Biochemist: A phenylalanine projects from a helix of our target, a DUF4176 domain-containing protein from Erysipelotrichales, and meets both helices of a 63-residue minibinder.

The target is: MKKEALRNILPIGSVVTLQKGRKKLMIIGRIQEDQYTNTLYEYAAVLYPEGVLNASELYMFQGEDIDRIYHVGLQEEEEFAFRSFMEQKLQDMNLLE

The starting binder is: NIDIDGFGGEEGRLTKDEFIRALIRAIEYLIRELRENPRSKNYAAYAEMLIDAIETLIRVLRQ

This is the structural model for those sequences.
């Protein structure tokens, strides 16, 4: 995962569209590992406005897949602390480029 | 020190100084993003992210 990706990562609650789709998605997770491929994804999302329709159905993607940002979720001390903690954790695990 | 409950407690604590340095790095990156991409369809979103980061920094410095 690129180090820069954590510095401008979107908070949960953000609403986006992807370059290969038109449906709005709401980000509910970040820095998620796909258990089957071990691919590390920057985002996990659900359909907007439907939300979680199937507990096992998540849309995973990278920041570069995002086309348009319709809403930026809440960003305050806890969000920025999460980013800082996760950057340190990924660095300690040698998962940052 | 800033406590973050979302990561299961005390092992993940950051010092205030570490948090401030990380926040400054994020601010610097967002400024560069805005300067390098003045015609982005997402310029306003990135500007909002920058404003929130700066406001957070100000609050932390005033603690």
């Amino acid at each position: 995962m690129k180090k820069e990706a954590l510095r401008n990562i979107l908070p949960i609650g953000s609403v986006v569209t992807l370059q290969k789709g038109r449906k709005k998605l709401m980000i509910i997770g970040r820095i998620q590992e796909d258990q089957y491929t071990n691919t590390l994804y920057e985002y996990a999302a659900v359909l907007y406005p439907e939300g979680v329709l199937n507990a096992s159905e998540l849309y995973m993607f990278q920041g570069e897949d995002i086309d348009r940002i319709y809403h930026v979720g809440l960003q305050e001390e806890e969000e920025f602390a999460f980013r800082s903690f996760m950057e340190q954790k990924l660095q300690d695990m040698n998962l940052l480029e | 020190n800033i406590d973050i409950d979302g990561f299961g407690g005390e092992e993940g604590r950051l010092t205030k100084d570490e948090f401030i340095r990380a926040l400054i790095r994020a601010i610097e990156y967002l400024i560069r993003e805005l300067r390098e991409n003045p015609r982005s369809k997402n310029y306003a979103a990135y500007a909002e992210m920058l404003i929130d980061a700066i406001e957070t920094l100000i609050r932390v410095l005033r603690q």

How are its mutants judged?

Structural biologist: Structures and outcomes alike are computed predictions, with nothing measured in a lab. Each mutant is compared with the parent sequence, the best design up to that point.

Biochemist: What happens on changing the binder's isoleucine 4 to valine?

Structural biologist: Ile4 sits in a loop without steady target contact. The modelled interface is essentially unchanged, so isoleucine stays. Valine touches target Ala81, apparently too small a contact to matter.

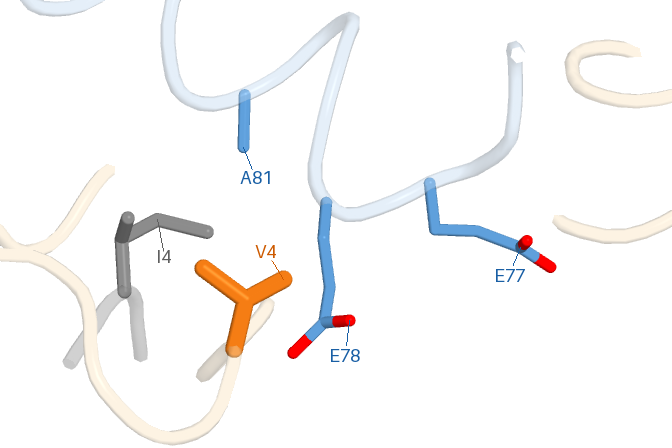
Isoleucine 4 to valine, with the old side chain gray, the new one orange, and target Glu77, Glu78 and Ala81 blue. In every panel, a dashed line is a polar contact in that particular model; some don't hold up in repeat predictions, and the text doesn't count them.

Biochemist: And isoleucine 4 to phenylalanine?

Structural biologist: From that same unengaged position, the modelled interface improves, and this mutant becomes the parent sequence. Phe4 lies against target Ile31, Phe82, Phe85, Met86 and Lys89, while binder Phe7 gains target Ala81. The ring probably fills a largely hydrophobic patch that shorter side chains cannot.

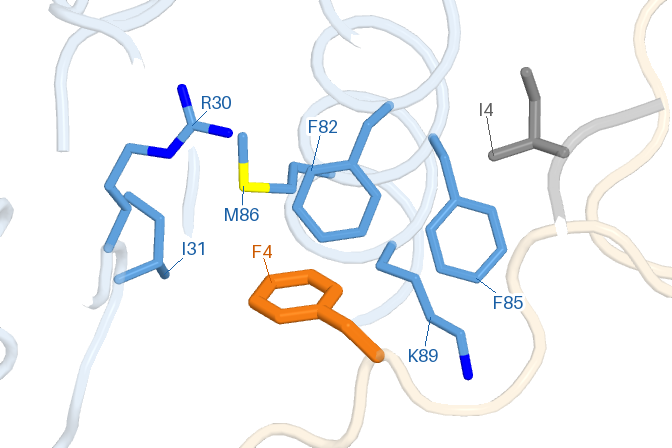
Isoleucine 4 to phenylalanine near target Ile31, Phe82, Phe85 and Met86, with the old binder overlaid on the new pose.

Biochemist: What about glutamate 33 to tyrosine, in the binder's first helix?

Structural biologist: Glu33 only grazes target Asn8. The modelled interface holds level, and glutamate remains. Tyrosine is just as peripheral, although binder Tyr46 now meets that asparagine.

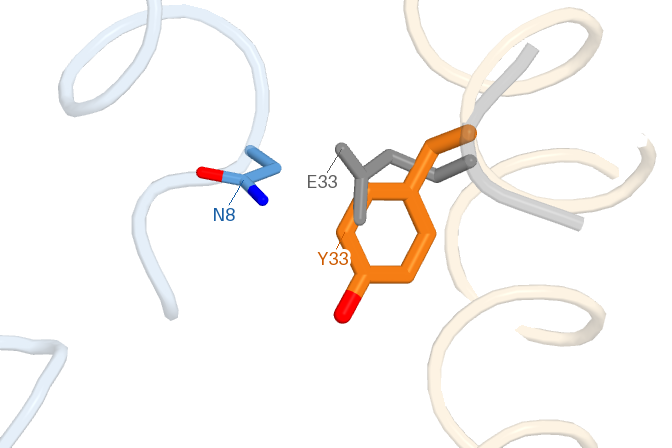
Glutamate 33 to tyrosine beside target Asn8.

Biochemist: Suppose we pair aspartate 5 to serine with tyrosine 29 to serine?

Structural biologist: Loop residue Asp5 has no steady partner, while Tyr29, in the first helix, rests on target Glu4, Arg7 and Asn8. The modelled interface improves, and both mutations carry forward. Ser5 stays unengaged, but Ser29 hydrogen-bonds to target Glu4. Binder Arg32 forms a salt bridge with that glutamate, and binder Leu30 reaches target Asn8. Removing the ring may let its neighbours approach, though neither mutation can be credited alone.

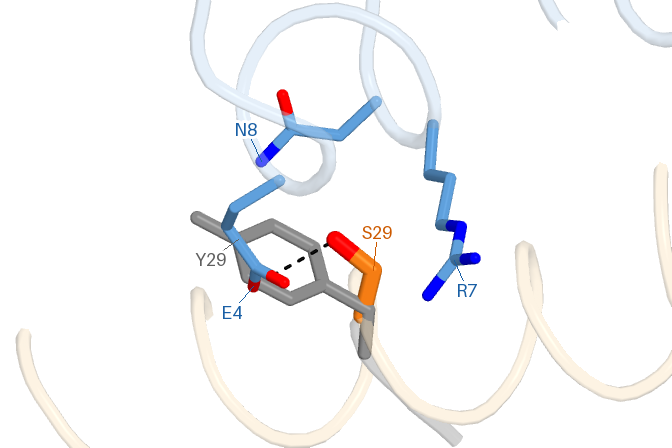
Tyrosine 29 to serine beside target Glu4, Arg7 and Asn8.

Biochemist: How does alanine 53 to isoleucine fare?

Structural biologist: Ala53, in the second helix, touches Phe80, the target phenylalanine you mention. The modelled interface deteriorates, so alanine stays. Isoleucine meets the same ring, and binder Ser29 adds a hydrogen bond to target Asn8, but the branched side chain probably crowds a space suited to a methyl group.

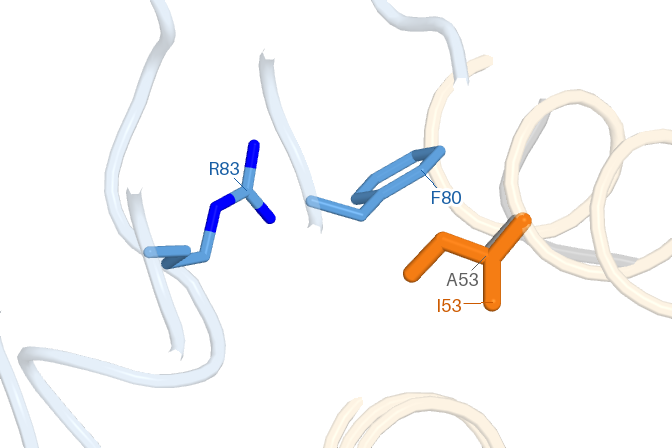
Alanine 53 to isoleucine near target Phe80 and Arg83.

Biochemist: And phenylalanine 19 to leucine?

Structural biologist: Phe19, in the first helix, contacts target Glu77, Phe80 and Ala81. Here the modelled interface improves, and Leu19 joins the parent sequence. Leucine keeps those partners, while binder Leu14 gains target Ala81, binder Ala26 gains target Phe80, and binder Ser29 hydrogen-bonds to target Asn8. A smaller hydrophobic residue may let the helix settle closer.

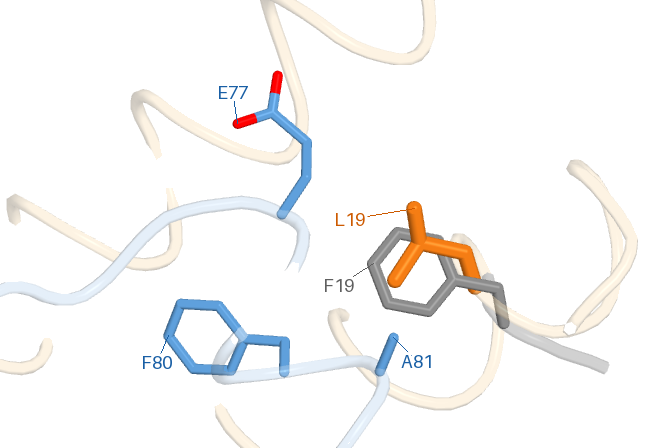
Phenylalanine 19 to leucine beside target Glu77, Phe80 and Ala81.

Biochemist: What does asparagine 42 to histidine do?

Structural biologist: Asn42, in the loop between the helices, hydrogen-bonds to the target backbone at Asp67 and Ile69 and touches Arg68 and Ile69. The modelled interface is about the same, so asparagine stays. Histidine lies against target Ile66 and Ile69 without those bonds. Contacts come and go elsewhere, perhaps balancing out.

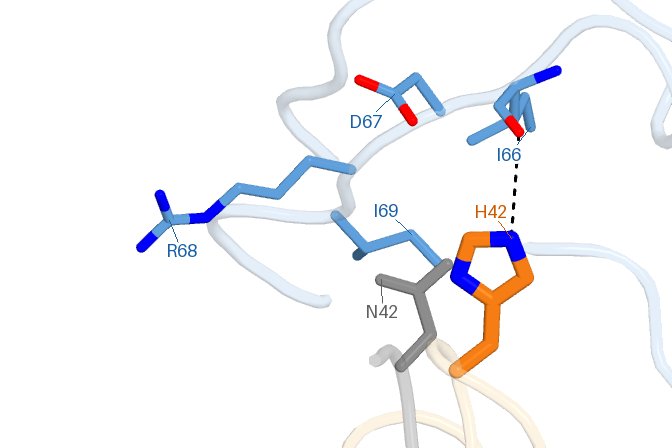
Asparagine 42 to histidine near target Ile66, Asp67, Arg68 and Ile69.

Biochemist: What about methionine 49 to valine?

Structural biologist: Met49 extends from the second helix to target Leu10, Val72 and Gln75. The modelled interface deteriorates sharply, and methionine is retained. Valine keeps the latter two partners but misses Leu10, which suggests that methionine's long, flexible reach matters. A new salt bridge from binder Glu11 to target Lys89 does not compensate.

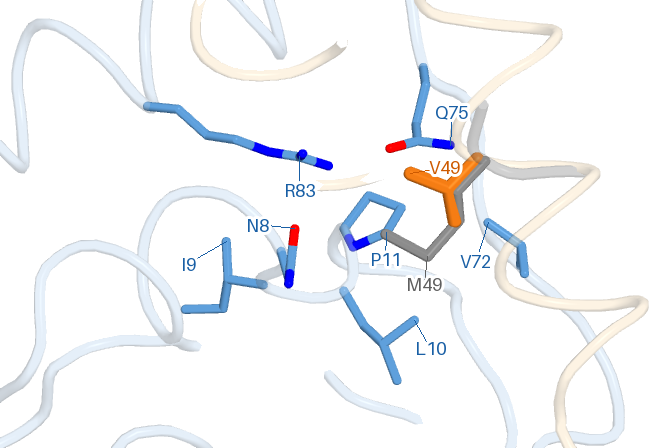
Methionine 49 to valine near target Leu10, Val72 and Gln75.

Biochemist: And leucine 14 to methionine together with threonine 56 to leucine?

Structural biologist: Loop residue Leu14 touches target Ala81 and Ser84; Thr56, in the second helix, touches target Glu76, Glu77 and Phe80. The modelled interface deteriorates, and neither mutation is kept. Met14 loses Ser84, while Leu56 retains threonine's partners. Binder Leu19 leaves target Phe80 and Ala81, and binder Arg59 loses its salt bridge to target Glu77. Added bulk at 56 could be responsible, but the mutations are not separated.

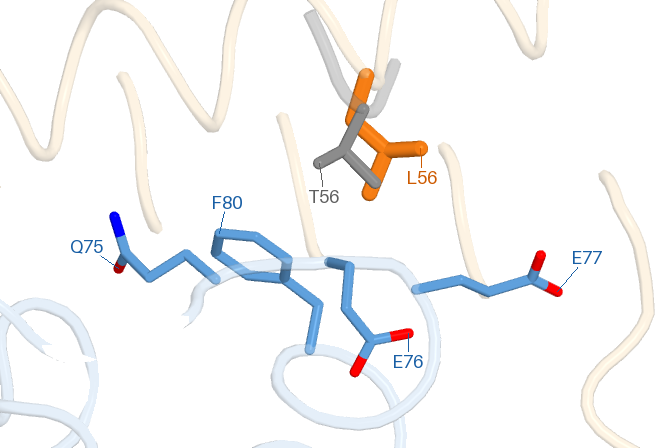
Threonine 56 to leucine beside target Glu76, Glu77 and Phe80.

Biochemist: How about phenylalanine 4 to tyrosine with leucine 19 to phenylalanine?

Structural biologist: Phe4 occupies the patch around target Phe82, and Leu19 contacts target Glu77, Phe80 and Ala81. The modelled interface deteriorates greatly, so the parent sequence stands. Tyr4 touches only Ala81, Phe19 loses Glu77, and binder Ile2 leaves target Leu40 and Met93. Burying a hydroxyl may be costly, but phenylalanine is already the less favored residue at 19, so the blame cannot be assigned to tyrosine alone.

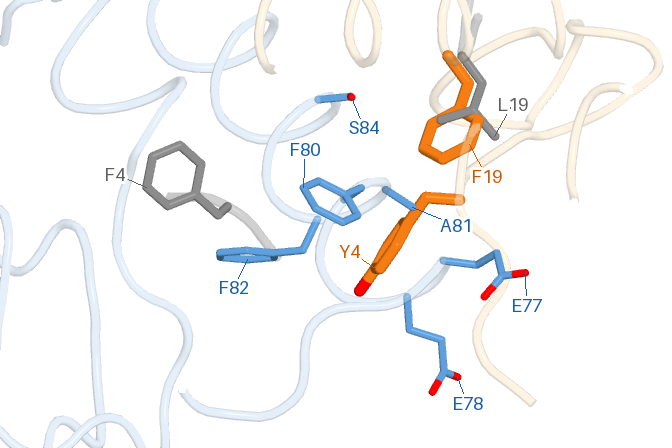
Phenylalanine 4 to tyrosine and leucine 19 to phenylalanine near target Glu77, Phe80 and Ala81, with the old binder overlaid on the new pose.

Biochemist: And phenylalanine 4 to tryptophan?

Structural biologist: This replaces the ring in that same patch, and the modelled interface is comparable. Tryptophan keeps all of phenylalanine's partners, adds target Leu90 and hydrogen-bonds to the target backbone at Arg30 and Ile31. The patch seems to accept a larger ring without rewarding it, so Phe4 stays.

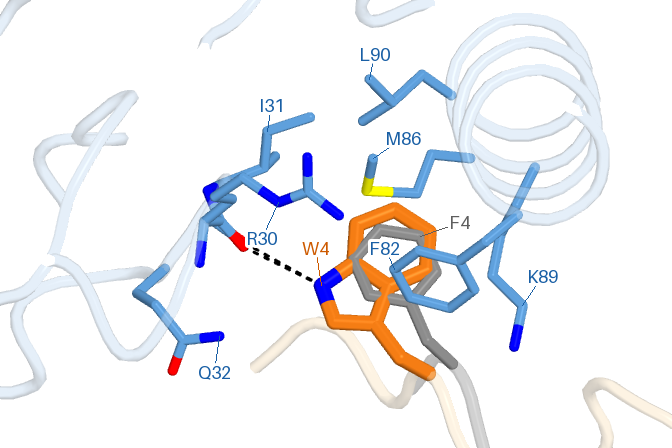
Phenylalanine 4 to tryptophan near target Arg30, Ile31, Phe82 and Leu90.

Biochemist: What comes of leucine 23 to valine?

Structural biologist: Leu23, in the first helix, leans on target Phe80. Little changes in the modelled interface, and leucine remains. Valine still reaches the ring, which may suffice. Target Gln75 trades its hydrogen bond with binder Asp52 for one with the backbone of binder Met49.

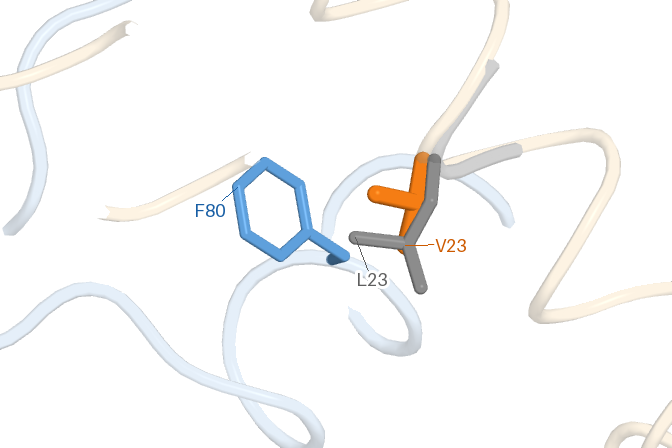
Leucine 23 to valine beside target Phe80.

Biochemist: And phenylalanine 4 to arginine?

Structural biologist: Without the ring against target Ile31, Phe82 and their neighbours, the modelled interface deteriorates, so Phe4 is kept. Arginine finds no steady partner, and binder Ile2 and Phe7 lose contacts too. A charged group is probably ill suited to this greasy surface.

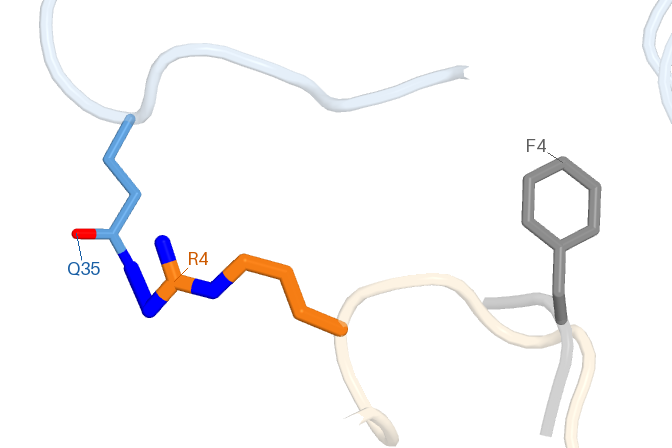
Phenylalanine 4 to arginine with target Gln35, the old binder overlaid on the new pose.

Biochemist: What about tyrosine 46 to phenylalanine?

Structural biologist: Tyr46, in the second helix, rests on target Ile69. The modelled interface holds steady, and tyrosine stays. Phenylalanine makes the same contact, so the hydroxyl looks dispensable.

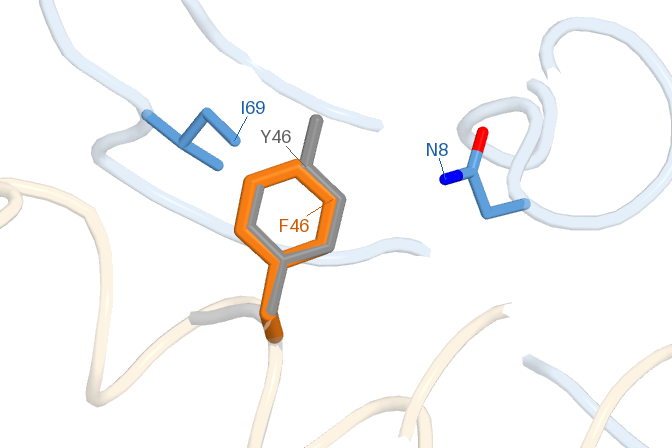
Tyrosine 46 to phenylalanine near target Asn8 and Ile69.

Biochemist: How does threonine 56 to histidine turn out?

Structural biologist: Thr56 sits against target Glu76, Glu77 and Phe80. The modelled interface deteriorates markedly, so threonine stays. Histidine keeps those partners and hydrogen-bonds to the backbone of target Gln75, but binder Asp52 loses its bond to that glutamine, and binder Leu19 leaves target Phe80 and Ala81. The larger side chain may wedge the surfaces apart.

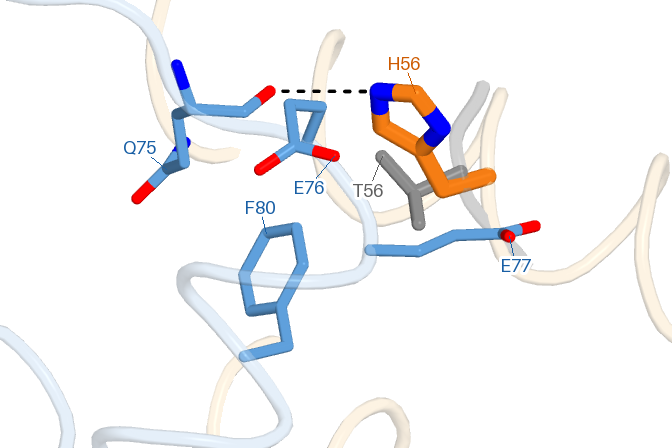
Threonine 56 to histidine beside target Gln75, Glu76, Glu77 and Phe80.

Biochemist: And a charge reversal, glutamate 48 to arginine?

Structural biologist: Glu48, on the same helix, touches target Val72. The modelled interface is much as before, leaving the parent sequence in place. Arginine also touches that valine, a contact that probably depends on side-chain carbons more than charge.

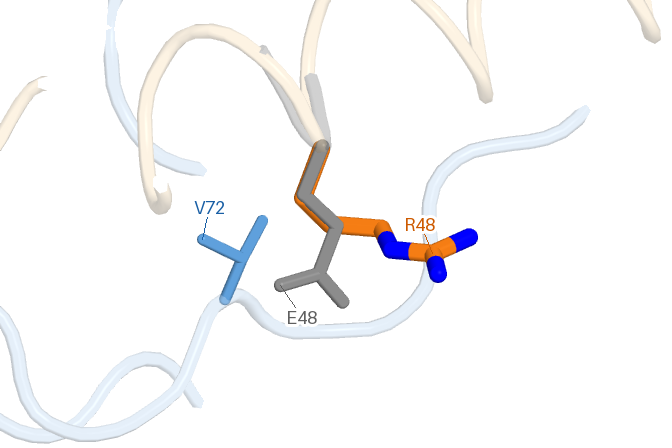
Glutamate 48 to arginine beside target Val72.

Biochemist: What about leucine 19 to tryptophan?

Structural biologist: Leu19 meets target Glu77, Phe80 and Ala81. With tryptophan the modelled interface deteriorates, and leucine is kept. Trp19 touches Glu77 and Ala81 but misses Phe80; like phenylalanine, it is probably too bulky here.

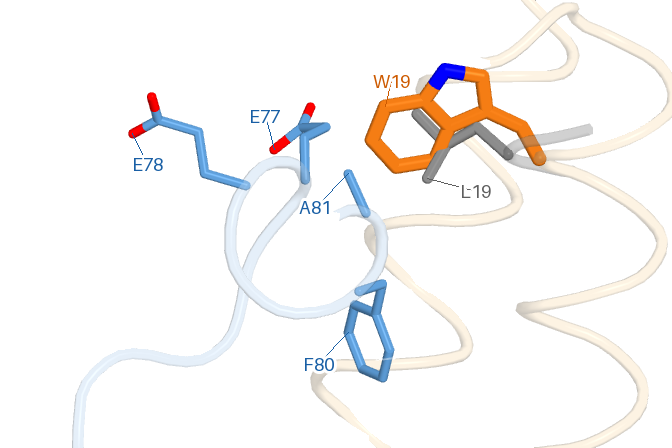
Leucine 19 to tryptophan near target Glu77, Phe80 and Ala81.

Biochemist: And threonine 56 to lysine?

Structural biologist: Threonine's partners are again target Glu76, Glu77 and Phe80. The modelled interface deteriorates, so the parent sequence stands. Lysine keeps those contacts, and binder Arg59 gains a salt bridge to target Glu76, so the contacts do not explain the decline. Size may outweigh the complementary charge, consistent with the leucine and histidine mutants.

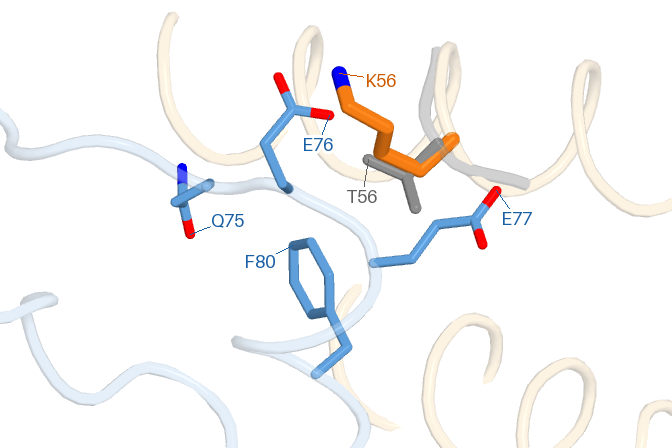
Threonine 56 to lysine beside target Glu76, Glu77 and Phe80.

Biochemist: Which design is best overall?

Structural biologist: The one combining isoleucine 4 to phenylalanine, aspartate 5 to serine, phenylalanine 19 to leucine and tyrosine 29 to serine. Its modelled interface improves greatly on the start and is predicted with confidence.

Its sequence is: NIDFSGFGGEEGRLTKDELIRALIRAIESLIRELRENPRSKNYAAYAEMLIDAIETLIRVLRQ

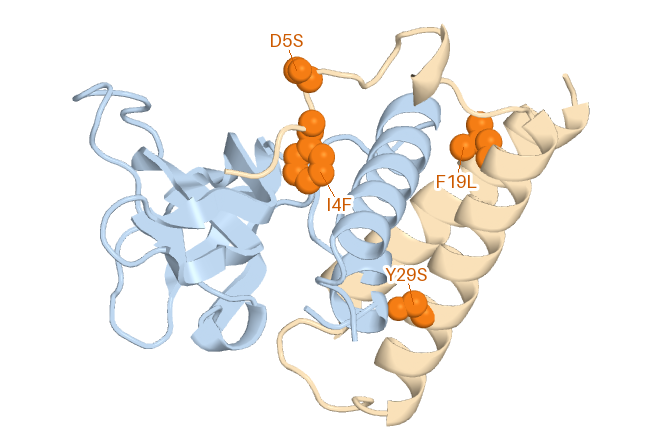
The final complex, with the target pale blue, the binder pale orange and the side chains that differ from the start as orange spheres.

Biochemist: So what does this target want from a binder?

Structural biologist: The predictions favor phenylalanine or tryptophan at binder position 4, against target Ile31, Phe82, Phe85 and Met86, and methionine at binder position 49, reaching target Leu10. Around target Phe80 they favor modest side chains on the binder: leucine at 19, leucine or valine at 23, alanine at 53 and threonine at 56. Binder Ser29 appears to suit the polar edge at target Glu4 and Asn8, though it is judged only alongside binder Ser5.

Binder positions 33, 42, 46 and 48 tolerate the mutations tried. The predictions argue against arginine or short aliphatic residues at 4, valine at 49, aromatic rings at 19, and extra bulk at 53 or 56.